Biochemist: A phenylalanine on a target helix sits ringed by residues from both antibody chains. The target is a DUF952 domain-containing protein from Poaceae: MAKPLPQEFVYRISTGDEWAELERTGCTLGGDLDRSTGCIHLSNLSQVKMTLKNFFLGRTDLYLLQIDTAMLADGLIYEASDDSNYFPHFYGPHRSFAPLLLSAVVKADKIELANNDFTSCLLDGAAL

The binder starts as this antibody Fv: VH: EVQLVQSGAEVKKPGSSVKVSCKASGGTFSSYGISWVRQAPGQGLEWMGVILPWGGVWNYAQKFQGRVTITADESTSTAYMELSSLRSEDTAVYYCARINMDQILVDYWGQGTLVTVSS VL: NFMLTQPHSVSESPGKTVTISCTRSSGKIGNTYVQWYQQRPGSAPTTVIYENNKRPSGVPDRFSGSIDSSSNSASLTISGLKTEDEADYYCQSGGSFYNPRVFGGGTKLTVL

This is the structural model for those sequences.
């Protein structure tokens, strides 16, 4: 698959606890996976929708964070191991593993699930 | 060629825990999900849970909530599944499976790890 | 919560066509993707269908998948049966509150 074109927004599926901690501290270095790889793992909107549709129906404790790619600047890199399955990774400037700042989060929506569908104003208008 | 290589068979007593590893050989877990599936002897496949590449967000089947923990260490390309409070009905072959998240495609399966729970 | 029901076994002669059904008990089958897995005795499963009707690289085009919304079911069809197709076949779907992904009970295919 081809490398995705740059997008205005990237996204993070977060637990309520992780979101509350980001709100409280103003920044995050993510969880164990992010720290062990030296980057914050993010996703595009279609990846969020596929993940929620196929794996997360039934969770009621999730937030979708919409992140302004302009705030991530050159620290955001799209990566995959085999020319498919590209994901946005935030390394920070010069791969410094900079924290993801609360100021980069333009919106945080609680993800609602009903009757095998998920809803969020961030998810409206995008194809599944 | 990518292979998912799992840790060896284990014999456990009821009430104990087991931690099974799953290492990518010739590939990576970067940008992939890792799912765990078990199969009791003579039975069908049973989905246990998944860990996803962004931030370690996970989901478990309700049957295993509170007993299962799925983790990954991307620096070693290794995923782990830990199941606690083992019972005889947990005797099964445990498989890891790598998921291409753009397609929701399991492209590789581990060889399986037999866990036997006996008193 | 939902179940995926498959016939326990099916059999057919080499060169013929078999269809294995997978019926969802509640919720719409079309709301999530259906996968199909082949498992030979003593081996790990392999994927033969993903995204309802797509084949991974290396899976012959005699394997096909379909969705029937009116019967709330998925189907795996194997044409031109070969003896190497003898295996257990599992469907998988998702989208319940308590079980994000569920396997069907499995179907043993015998090629006589």
């Amino acid at each position: 698959m081809a490398k995705p074109l740059p997008q205005e927004f990237v996204y993070r599926i977060s637990t309520g606890d992780e979101w509350a901690e980001l709100e409280r501290t103003g920044c995050t270095l993510g969880g164990d996976l992010d720290r062990s790889t030296g980057c914050i793992h993010l996703s595009n909107l279609s990846q969020v929708k596929m993940t929620l549709k196929n794996f997360f129906l039934g969770r009621t404790d999730l937030y979708l964070l919409q992140i302004d790619t302009a705030m991530l600047a050159d620290g955001l890199i799209y990566e995959a191991s085999d020319d498919s399955n590209y994901f946005p990774h935030f390394y920070g400037p010069h791969r410094s593993f900079a924290p993801l700042l609360l100021s980069a989060v333009v919106k945080a929506d609680k993800i609602e699930l009903a009757n095998n569908d998920f809803t969020s104003c961030l998810l409206d208008g995008a194809a599944l | 060629e990518v292979q998912l290589v799992q840790s060896g068979a284990e014999v456990k007593k009821p009430g104990s825990s087991v931690k099974v590893s799953c290492k990518a050989s010739g590939g990576t877990f970067s940008s992939y999900g890792i799912s765990w599936v078990r199969q009791a002897p003579g039975q069908g496949l049973e989905w246990m849970g998944v860990i996803l590449p962004w931030g370690g967000v996970w989901n478990y089947a309700q049957k295993f909530q509170g007993r299962v923990t799925i983790t990954a260490d991307e620096s070693t390309s290794t995923a782990y599944m830990e199941l606690s409070s083992l019972r005889s009905e947990d005797t099964a072959v445990y498989y890891c499976a790598r998921i291409n998240m753009d397609q929701i495609l399991v492209d590789y399966w581990g060889q399986g790890t037999l866990v036997t729970v006996s008193s | 919560n939902f179940m995926l029901t498959q016939p326990h076994s099916v059999s057919e002669s080499p060169g013929k066509t078999v269809t294995i059904s997978c019926t969802r008990s509640s919720g719409k089958i079309g709301n999530t993707y259906v996968q199909w897995y082949q498992q030979r005795p003593g081996s790990a499963p392999t994927t033969v269908i993903y995204e309802n009707n797509k084949r991974p690289s290396g899976v012959p085009d005699r394997f096909s998948g379909s969705i029937d919304s009116s019967s709330n079911s998925a189907s795996l069809t194997i044409s031109g049966l070969k003896t190497e197709d003898e295996a257990d076949y599992y469907c998988q779907s998702g989208g319940s509150f308590y079980n994000p992904r569920v396997f069907g009970g499995g179907t043993k295919l015998t090629v006589l």

Structural biologist: That residue is target Phe55. Numbering runs sequentially along each chain; antibody residues are marked heavy or light, and all others are the target's. Every structure and binding effect here is computed, with nothing measured at the bench.

Biochemist: The first step is heavy p.Leu52Thr with light p.Arg101Asn. What happens?

Structural biologist: Heavy Leu52 in CDR-H2 rests against Phe56, while light Arg101 in CDR-L3 hydrogen-bonds to Asn54 and lies against Phe55. The pair ranks far worse than the start, which stays. No reliable pose emerges, so weaker packing around the phenylalanines is only a guess.

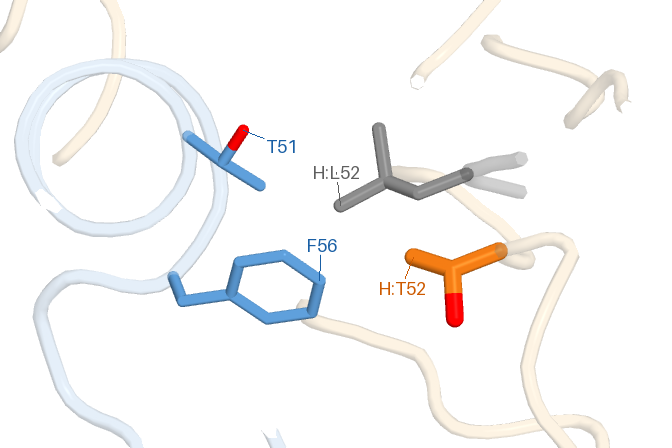
Heavy p.Leu52Thr near Thr51 and Phe56, with the old side chain gray, the new one orange and target residues blue. Each close-up shows one of several predicted models, with close polar atoms joined by dashes; the text goes by what most predictions agree on, which may be fewer bonds.

Biochemist: And heavy p.Ile104Val with light p.Asn31Leu?

Structural biologist: Heavy Ile104 in CDR-H3 touches Met50, Asn54 and Phe55; light Asn31 in CDR-L1 grazes Lys53, Asn115 and Asn116. Predicted binding is essentially unchanged, so neither swap stays. The shorter valine loses Met50 while the leucine's backbone hydrogen-bonds to Lys53, perhaps an even trade.

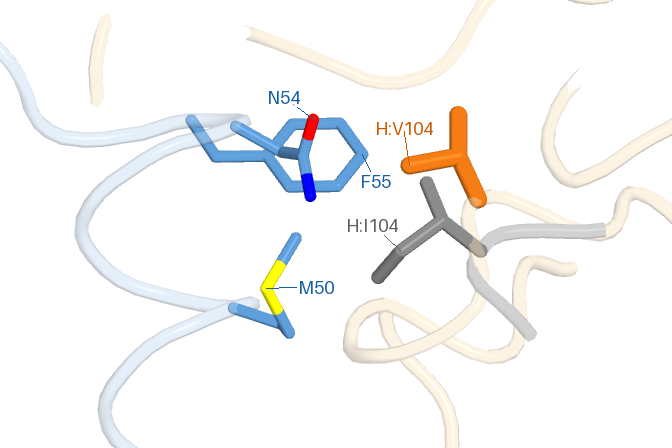
Heavy p.Ile104Val beside Met50, Asn54 and Phe55.

Biochemist: What about heavy p.Val57Ile with light p.Thr32Phe?

Structural biologist: Heavy Val57 in CDR-H2 meets Ile13 and Phe56, and light Thr32 in CDR-L1 meets Lys53. This ranks better, and both swaps carry forward. Their partners stay the same, though some heavy-chain packing elsewhere disappears. Larger nonpolar side chains may fill the space better, but neither can be credited alone.

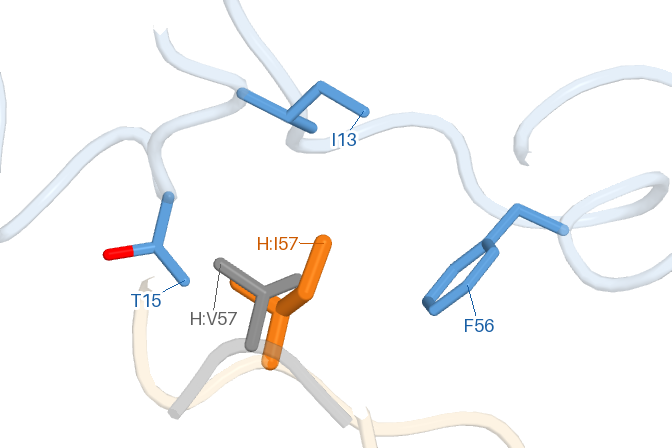
Heavy p.Val57Ile beside Ile13, Thr15 and Phe56.

Biochemist: Then light p.Phe32Tyr by itself?

Structural biologist: The phenylalanine lies against Lys53. Predicted binding is improved, making this the best design so far. Tyrosine keeps that packing, so the contacts don't explain the gain; its hydroxyl may simply suit polar surroundings.

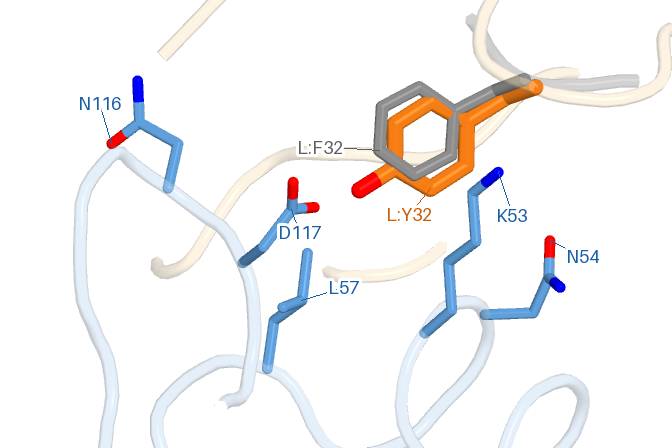
Light p.Phe32Tyr near Lys53, Asn54 and Asn116.

Biochemist: How does heavy p.Gly55Tyr/p.Ile57Leu with light p.Tyr33Phe/p.Phe97Met fare?

Structural biologist: Heavy Gly55 only brushes Arg12 and Glu18, and heavy Ile57 touches Ile13 and Phe56. Light Tyr33 meets Met50, while light Phe97 in CDR-L3 meets Leu57, Leu113 and Asn116. The combination ranks better and is kept whole.

Heavy Tyr55 now lies against Arg12 and Ile13 and hydrogen-bonds to Ser43, and heavy Leu57 additionally reaches Leu62. Light Phe33 retains Met50, light Met97 retains both leucines, and heavy Tyr32 gains a hydrogen bond to Asp82. Filling the space beside glycine plausibly helps, though these swaps aren't separated.

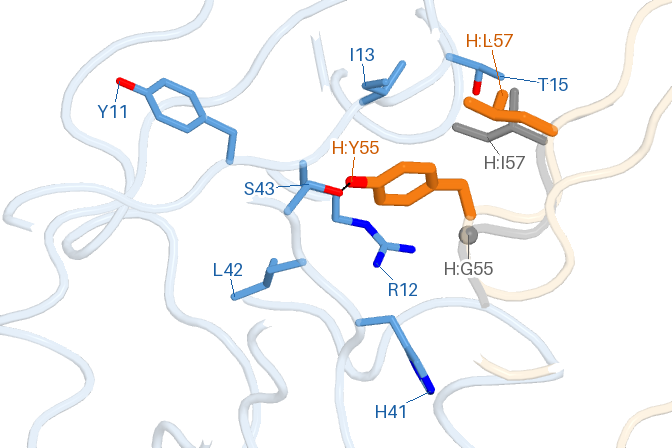
Heavy p.Gly55Tyr/p.Ile57Leu near Arg12, Ile13 and Ser43.

Biochemist: What follows from heavy p.Ser35Arg/p.Asp102Ser?

Structural biologist: Heavy Ser35 in CDR-H1 has no consistent target contact; heavy Asp102 in CDR-H3 hydrogen-bonds to Gln47. Predicted binding is reduced, and both are dropped. The new serine bonds to Asn85 instead, and the arginine finds no steady partner. Losing Gln47 could matter, as could crowding within the antibody.

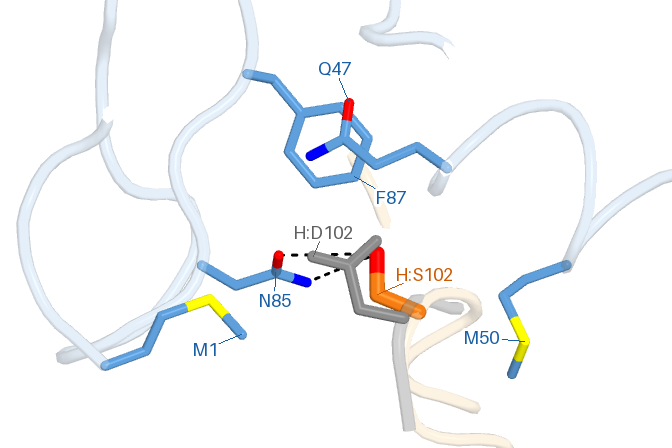
Heavy p.Asp102Ser near Gln47 and Asn85.

Biochemist: Take heavy p.Tyr32Gln/p.Trp54Asp with light p.Tyr32Glu/p.Phe33Asp.

Structural biologist: Heavy Tyr32 hydrogen-bonds to Ser81 and Asp82 and touches Asn85; heavy Trp54 nestles against Leu33, His41 and Phe87. Light Tyr32 and light Phe33 cover Lys53 and Met50, respectively. This ranks far worse and is discarded. Heavy Gln32 keeps only Ser81, heavy Asp54 only His41, and the light-chain replacements hardly engage. Carboxylates probably substitute poorly for broad rings on these surfaces.

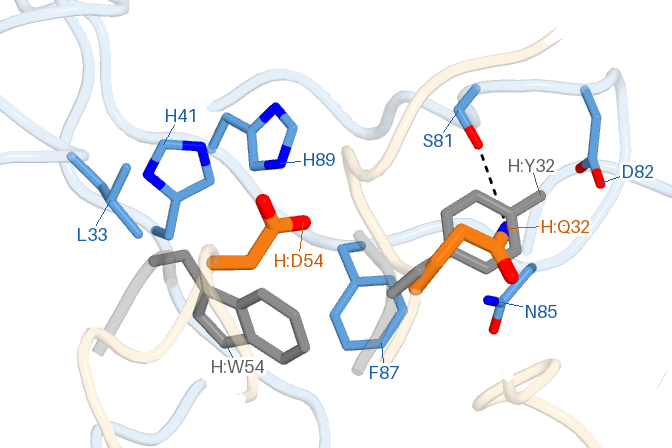
Heavy p.Tyr32Gln/p.Trp54Asp near His41, Ser81, Asp82 and Phe87.

Biochemist: What does heavy p.Tyr55Phe do?

Structural biologist: It removes the hydroxyl from a residue that bonds to Ser43 and touches Arg12 and Ile13. The ranking is about level, so tyrosine stays. Phenylalanine rests against Arg12 and Leu42 without that bond, suggesting the ring matters more than the hydroxyl.

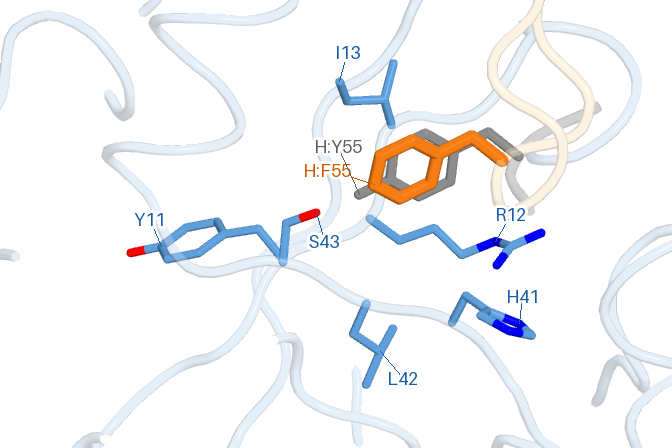
Heavy p.Tyr55Phe beside Arg12, Ile13, Leu42 and Ser43.

Biochemist: And heavy p.Leu57Trp?

Structural biologist: The leucine sits among Ile13, Phe56 and Leu62. Predicted binding is greatly reduced, so leucine remains. Tryptophan keeps those partners, adds Ser14, Thr15 and Arg59, and hydrogen-bonds to the Ile13 backbone, while light Met97 loses target Leu57. The richer contacts don't explain the drop; the bulky indole may disturb how the antibody sits.

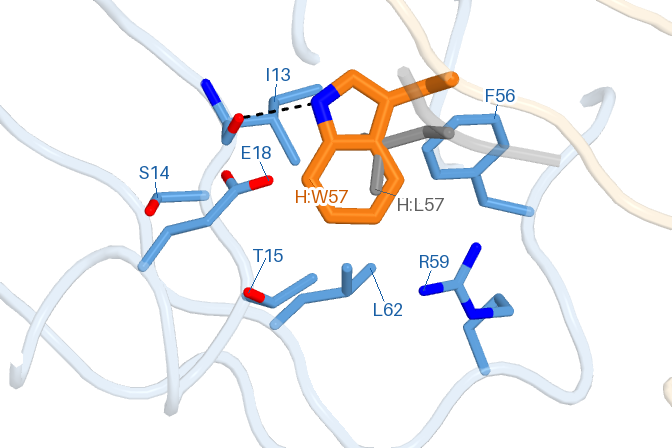
Heavy p.Leu57Trp among Ile13, Phe56, Arg59 and Leu62.

Biochemist: How about heavy p.Trp54Ile/p.Ile104Asn with light p.Met97Phe/p.Arg101Glu?

Structural biologist: Heavy Trp54 touches Leu33, His41 and Phe87, and light Met97 touches Leu57 and Leu113. Heavy Ile104 and light Arg101 both engage Asn54 and Phe55. The variant ranks far worse than the best design so far. Heavy Ile54 loses Leu33, light Phe97 shifts to Gly58, heavy Asn104 holds only Asn54, and light Glu101 scarcely reaches the target. Light Pro100 also leaves Phe55, so uncovering that ring is a likely cost.

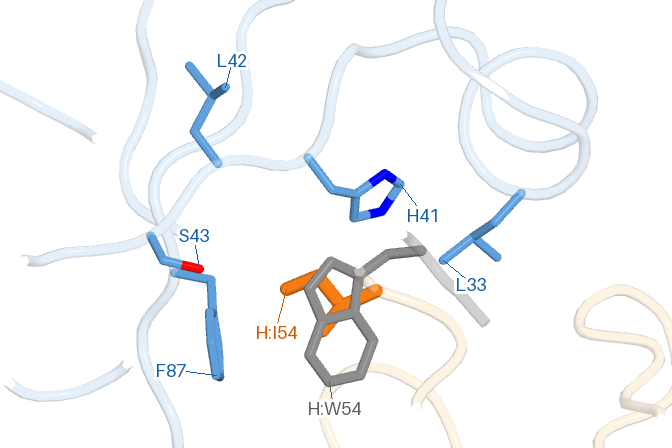
Heavy p.Trp54Ile near Leu33, His41 and Phe87.

Biochemist: Consider heavy p.Pro53Leu/p.Leu57Ile with light p.Tyr32Asp/p.Met97Phe.

Structural biologist: Heavy Pro53 skims Leu33, and heavy Leu57 meets Ile13, Phe56 and Leu62. Light Tyr32 lies along Lys53, light Met97 against Leu57 and Leu113. Predicted binding is sharply reduced, and nothing carries forward. Heavy Leu53 settles against Leu33 and light Asp32 forms a salt bridge with Lys53, but heavy Ile57 loses Leu62 and light Phe97 loses target Leu57. Light-chain packing against Met50 and Phe55 also goes, and these losses may outweigh the charge pairing.

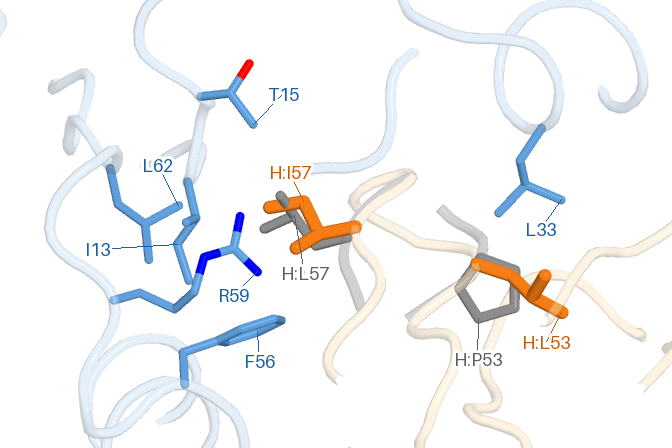
Heavy p.Pro53Leu/p.Leu57Ile near Ile13, Leu33, Phe56 and Leu62.

Biochemist: What of heavy p.Tyr55Gly/p.Leu57Ala/p.Trp58Thr with light p.Tyr32Thr?

Structural biologist: Heavy Tyr55 and heavy Leu57 cover the patch around Ile13, heavy Trp58 bonds through its backbone to Arg59, and light Tyr32 meets Lys53. This step ranks far worse and is set aside. The backbone bond survives, but heavy Ala57 keeps only Phe56, and heavy Gly55 and light Thr32 make just glancing contact. The smaller residues probably leave gaps.

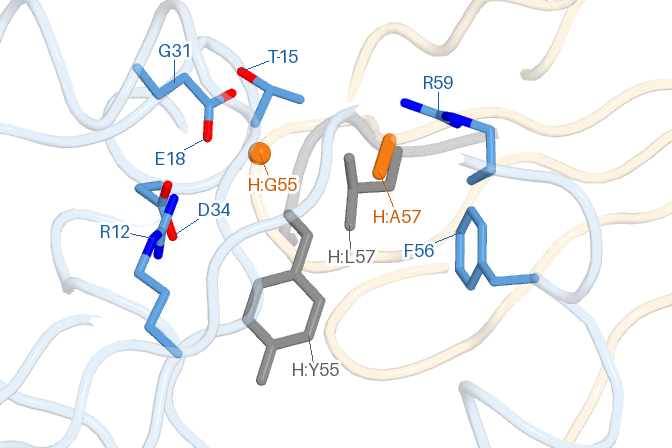
Heavy p.Tyr55Gly/p.Leu57Ala near Arg12, Phe56 and Arg59.

Biochemist: And heavy p.Ser31Thr, in CDR-H1?

Structural biologist: The serine touches Phe87, and its backbone hydrogen-bonds to Asn85. Predicted binding is about unchanged, so serine stays. Threonine keeps both contacts and adds side-chain bonds to Ser81 and Asn85, which may merely replace bonds to water.

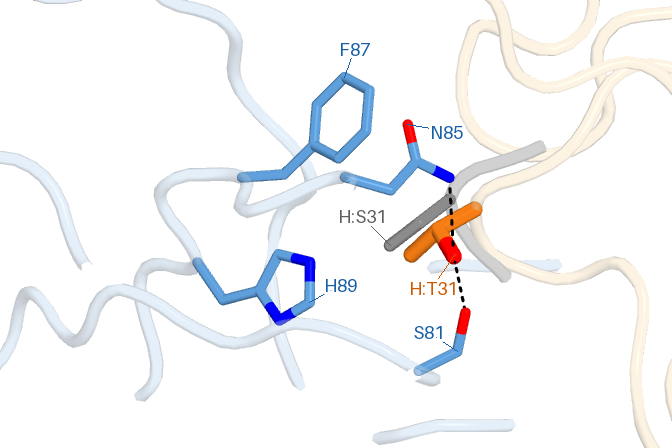
Heavy p.Ser31Thr beside Ser81, Asn85 and Phe87.

Biochemist: Where does heavy p.Tyr32Asn/p.Trp54Ile/p.Met101Trp/p.Ile104Asn land?

Structural biologist: Heavy Tyr32 bonds to Ser81 and Asp82, heavy Trp54 covers the His41 patch, and heavy Met101 and heavy Ile104 both press on Phe55. It ranks far worse and is dropped. The antibody can't be placed with confidence, so lost packing and crowding near Phe55 are only possible causes.

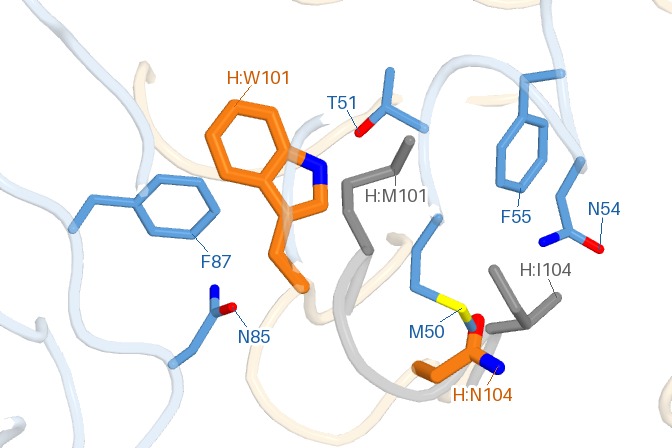
Heavy p.Met101Trp/p.Ile104Asn, overlaid on the earlier design's pose, near Met50, Asn54 and Phe55.

Biochemist: What happens with heavy p.Trp54Ala/p.Tyr55His/p.Asn59Ile/p.Met101Glu?

Structural biologist: Heavy Trp54 covers the His41 patch, heavy Tyr55 meets Arg12, Ile13 and Ser43, and heavy Met101 touches Phe55. Heavy Asn59 hydrogen-bonds to the target backbone at Phe55 and Leu57. Predicted binding is much reduced, and none is kept. The alanine's backbone bonds to Leu42, the histidine to Ser43 and Thr51, and the glutamate's backbone to Thr51. However, isoleucine cannot make asparagine's bonds, and heavy positions 101 and 104 both leave Phe55, plausibly costing more than the new bonds return.

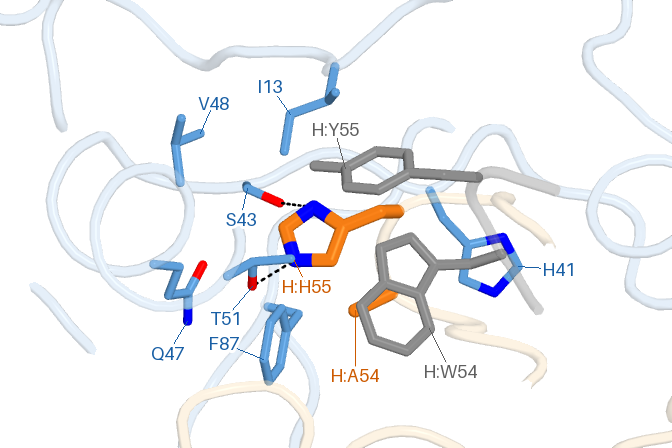
Heavy p.Trp54Ala/p.Tyr55His near Ile13, Ser43, Thr51 and Phe87.

Biochemist: How does heavy p.Pro53Ile compare?

Structural biologist: The proline only grazes Leu33. The swap ranks about the same, so proline stays. Isoleucine makes fuller contact with Leu33, apparently to little benefit.

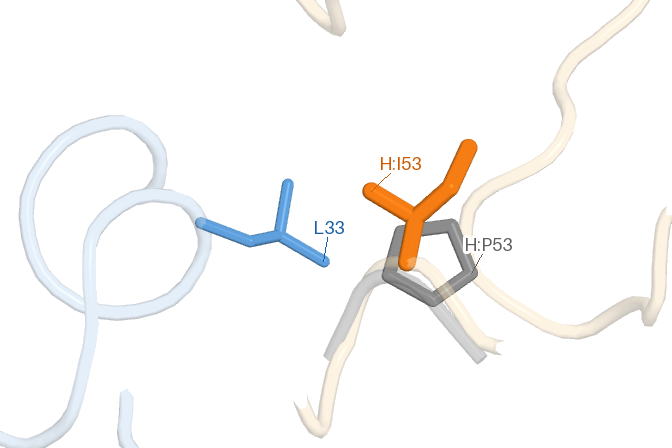
Heavy p.Pro53Ile beside Leu33.

Biochemist: And heavy p.Asn59Leu with light p.Arg101Tyr?

Structural biologist: Heavy Asn59 bonds to the backbone of Phe55 and Leu57; light Arg101 bonds to Asn54 and leans on Phe55. The pair ranks far worse and is not kept. There is no trustworthy pose to inspect, though losing those hydrogen bonds is a reasonable suspicion.

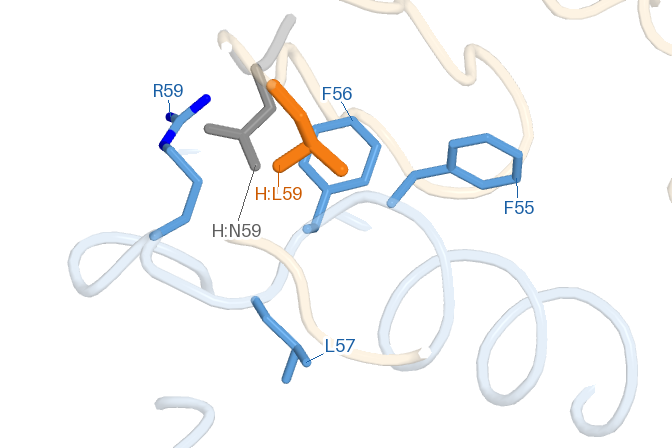
Heavy p.Asn59Leu, overlaid on the earlier design's pose, near Phe55, Phe56, Leu57 and Arg59.

Biochemist: Which design is best overall?

Structural biologist: The one from the fifth step, carrying heavy p.Gly55Tyr/p.Val57Leu and light p.Thr32Tyr/p.Tyr33Phe/p.Phe97Met. It ranks far better than the start, with moderate confidence in its predicted interface: VH: EVQLVQSGAEVKKPGSSVKVSCKASGGTFSSYGISWVRQAPGQGLEWMGVILPWYGLWNYAQKFQGRVTITADESTSTAYMELSSLRSEDTAVYYCARINMDQILVDYWGQGTLVTVSS VL: NFMLTQPHSVSESPGKTVTISCTRSSGKIGNYFVQWYQQRPGSAPTTVIYENNKRPSGVPDRFSGSIDSSSNSASLTISGLKTEDEADYYCQSGGSMYNPRVFGGGTKLTVL

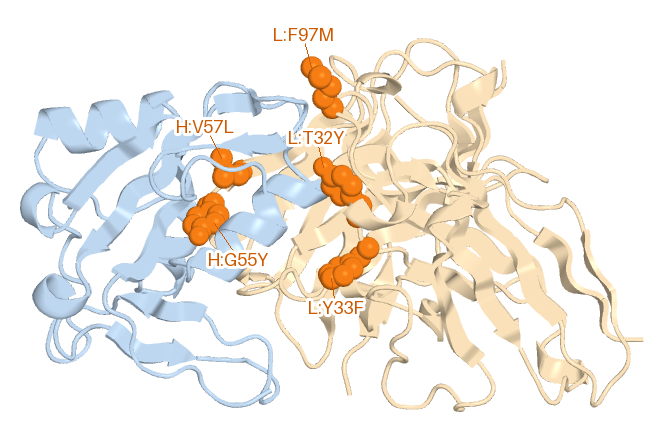
The whole final complex, with the target pale blue, the binder pale orange and side chains that differ from the start as orange spheres.

Biochemist: So what does this target want from a binder?

Structural biologist: The predictions favor nonpolar cover over Phe55 and Phe56, supplied by heavy Val50, heavy Leu52, heavy Ile99, heavy Met101, heavy Ile104 and light Pro100. Heavy Asn59 and light Arg101 border it with hydrogen bonds. Further out, they favor keeping heavy Trp54 against His41 and Phe87, heavy Tyr32 by Asp82, heavy Asp102 by Gln47, and nonpolar light Phe33 and light Met97. Those preferences rest on contacts and grouped swaps, so individual shares are uncertain.

Single swaps speak more clearly: the models prefer tyrosine to phenylalanine at light 32, accept either ring at heavy 55, and strongly prefer medium-sized leucine to tryptophan at heavy 57. They disfavor combinations that shrink the packing residues or replace them with acids, and extra contacts at heavy 31 or heavy 53 bring no clear predicted gain.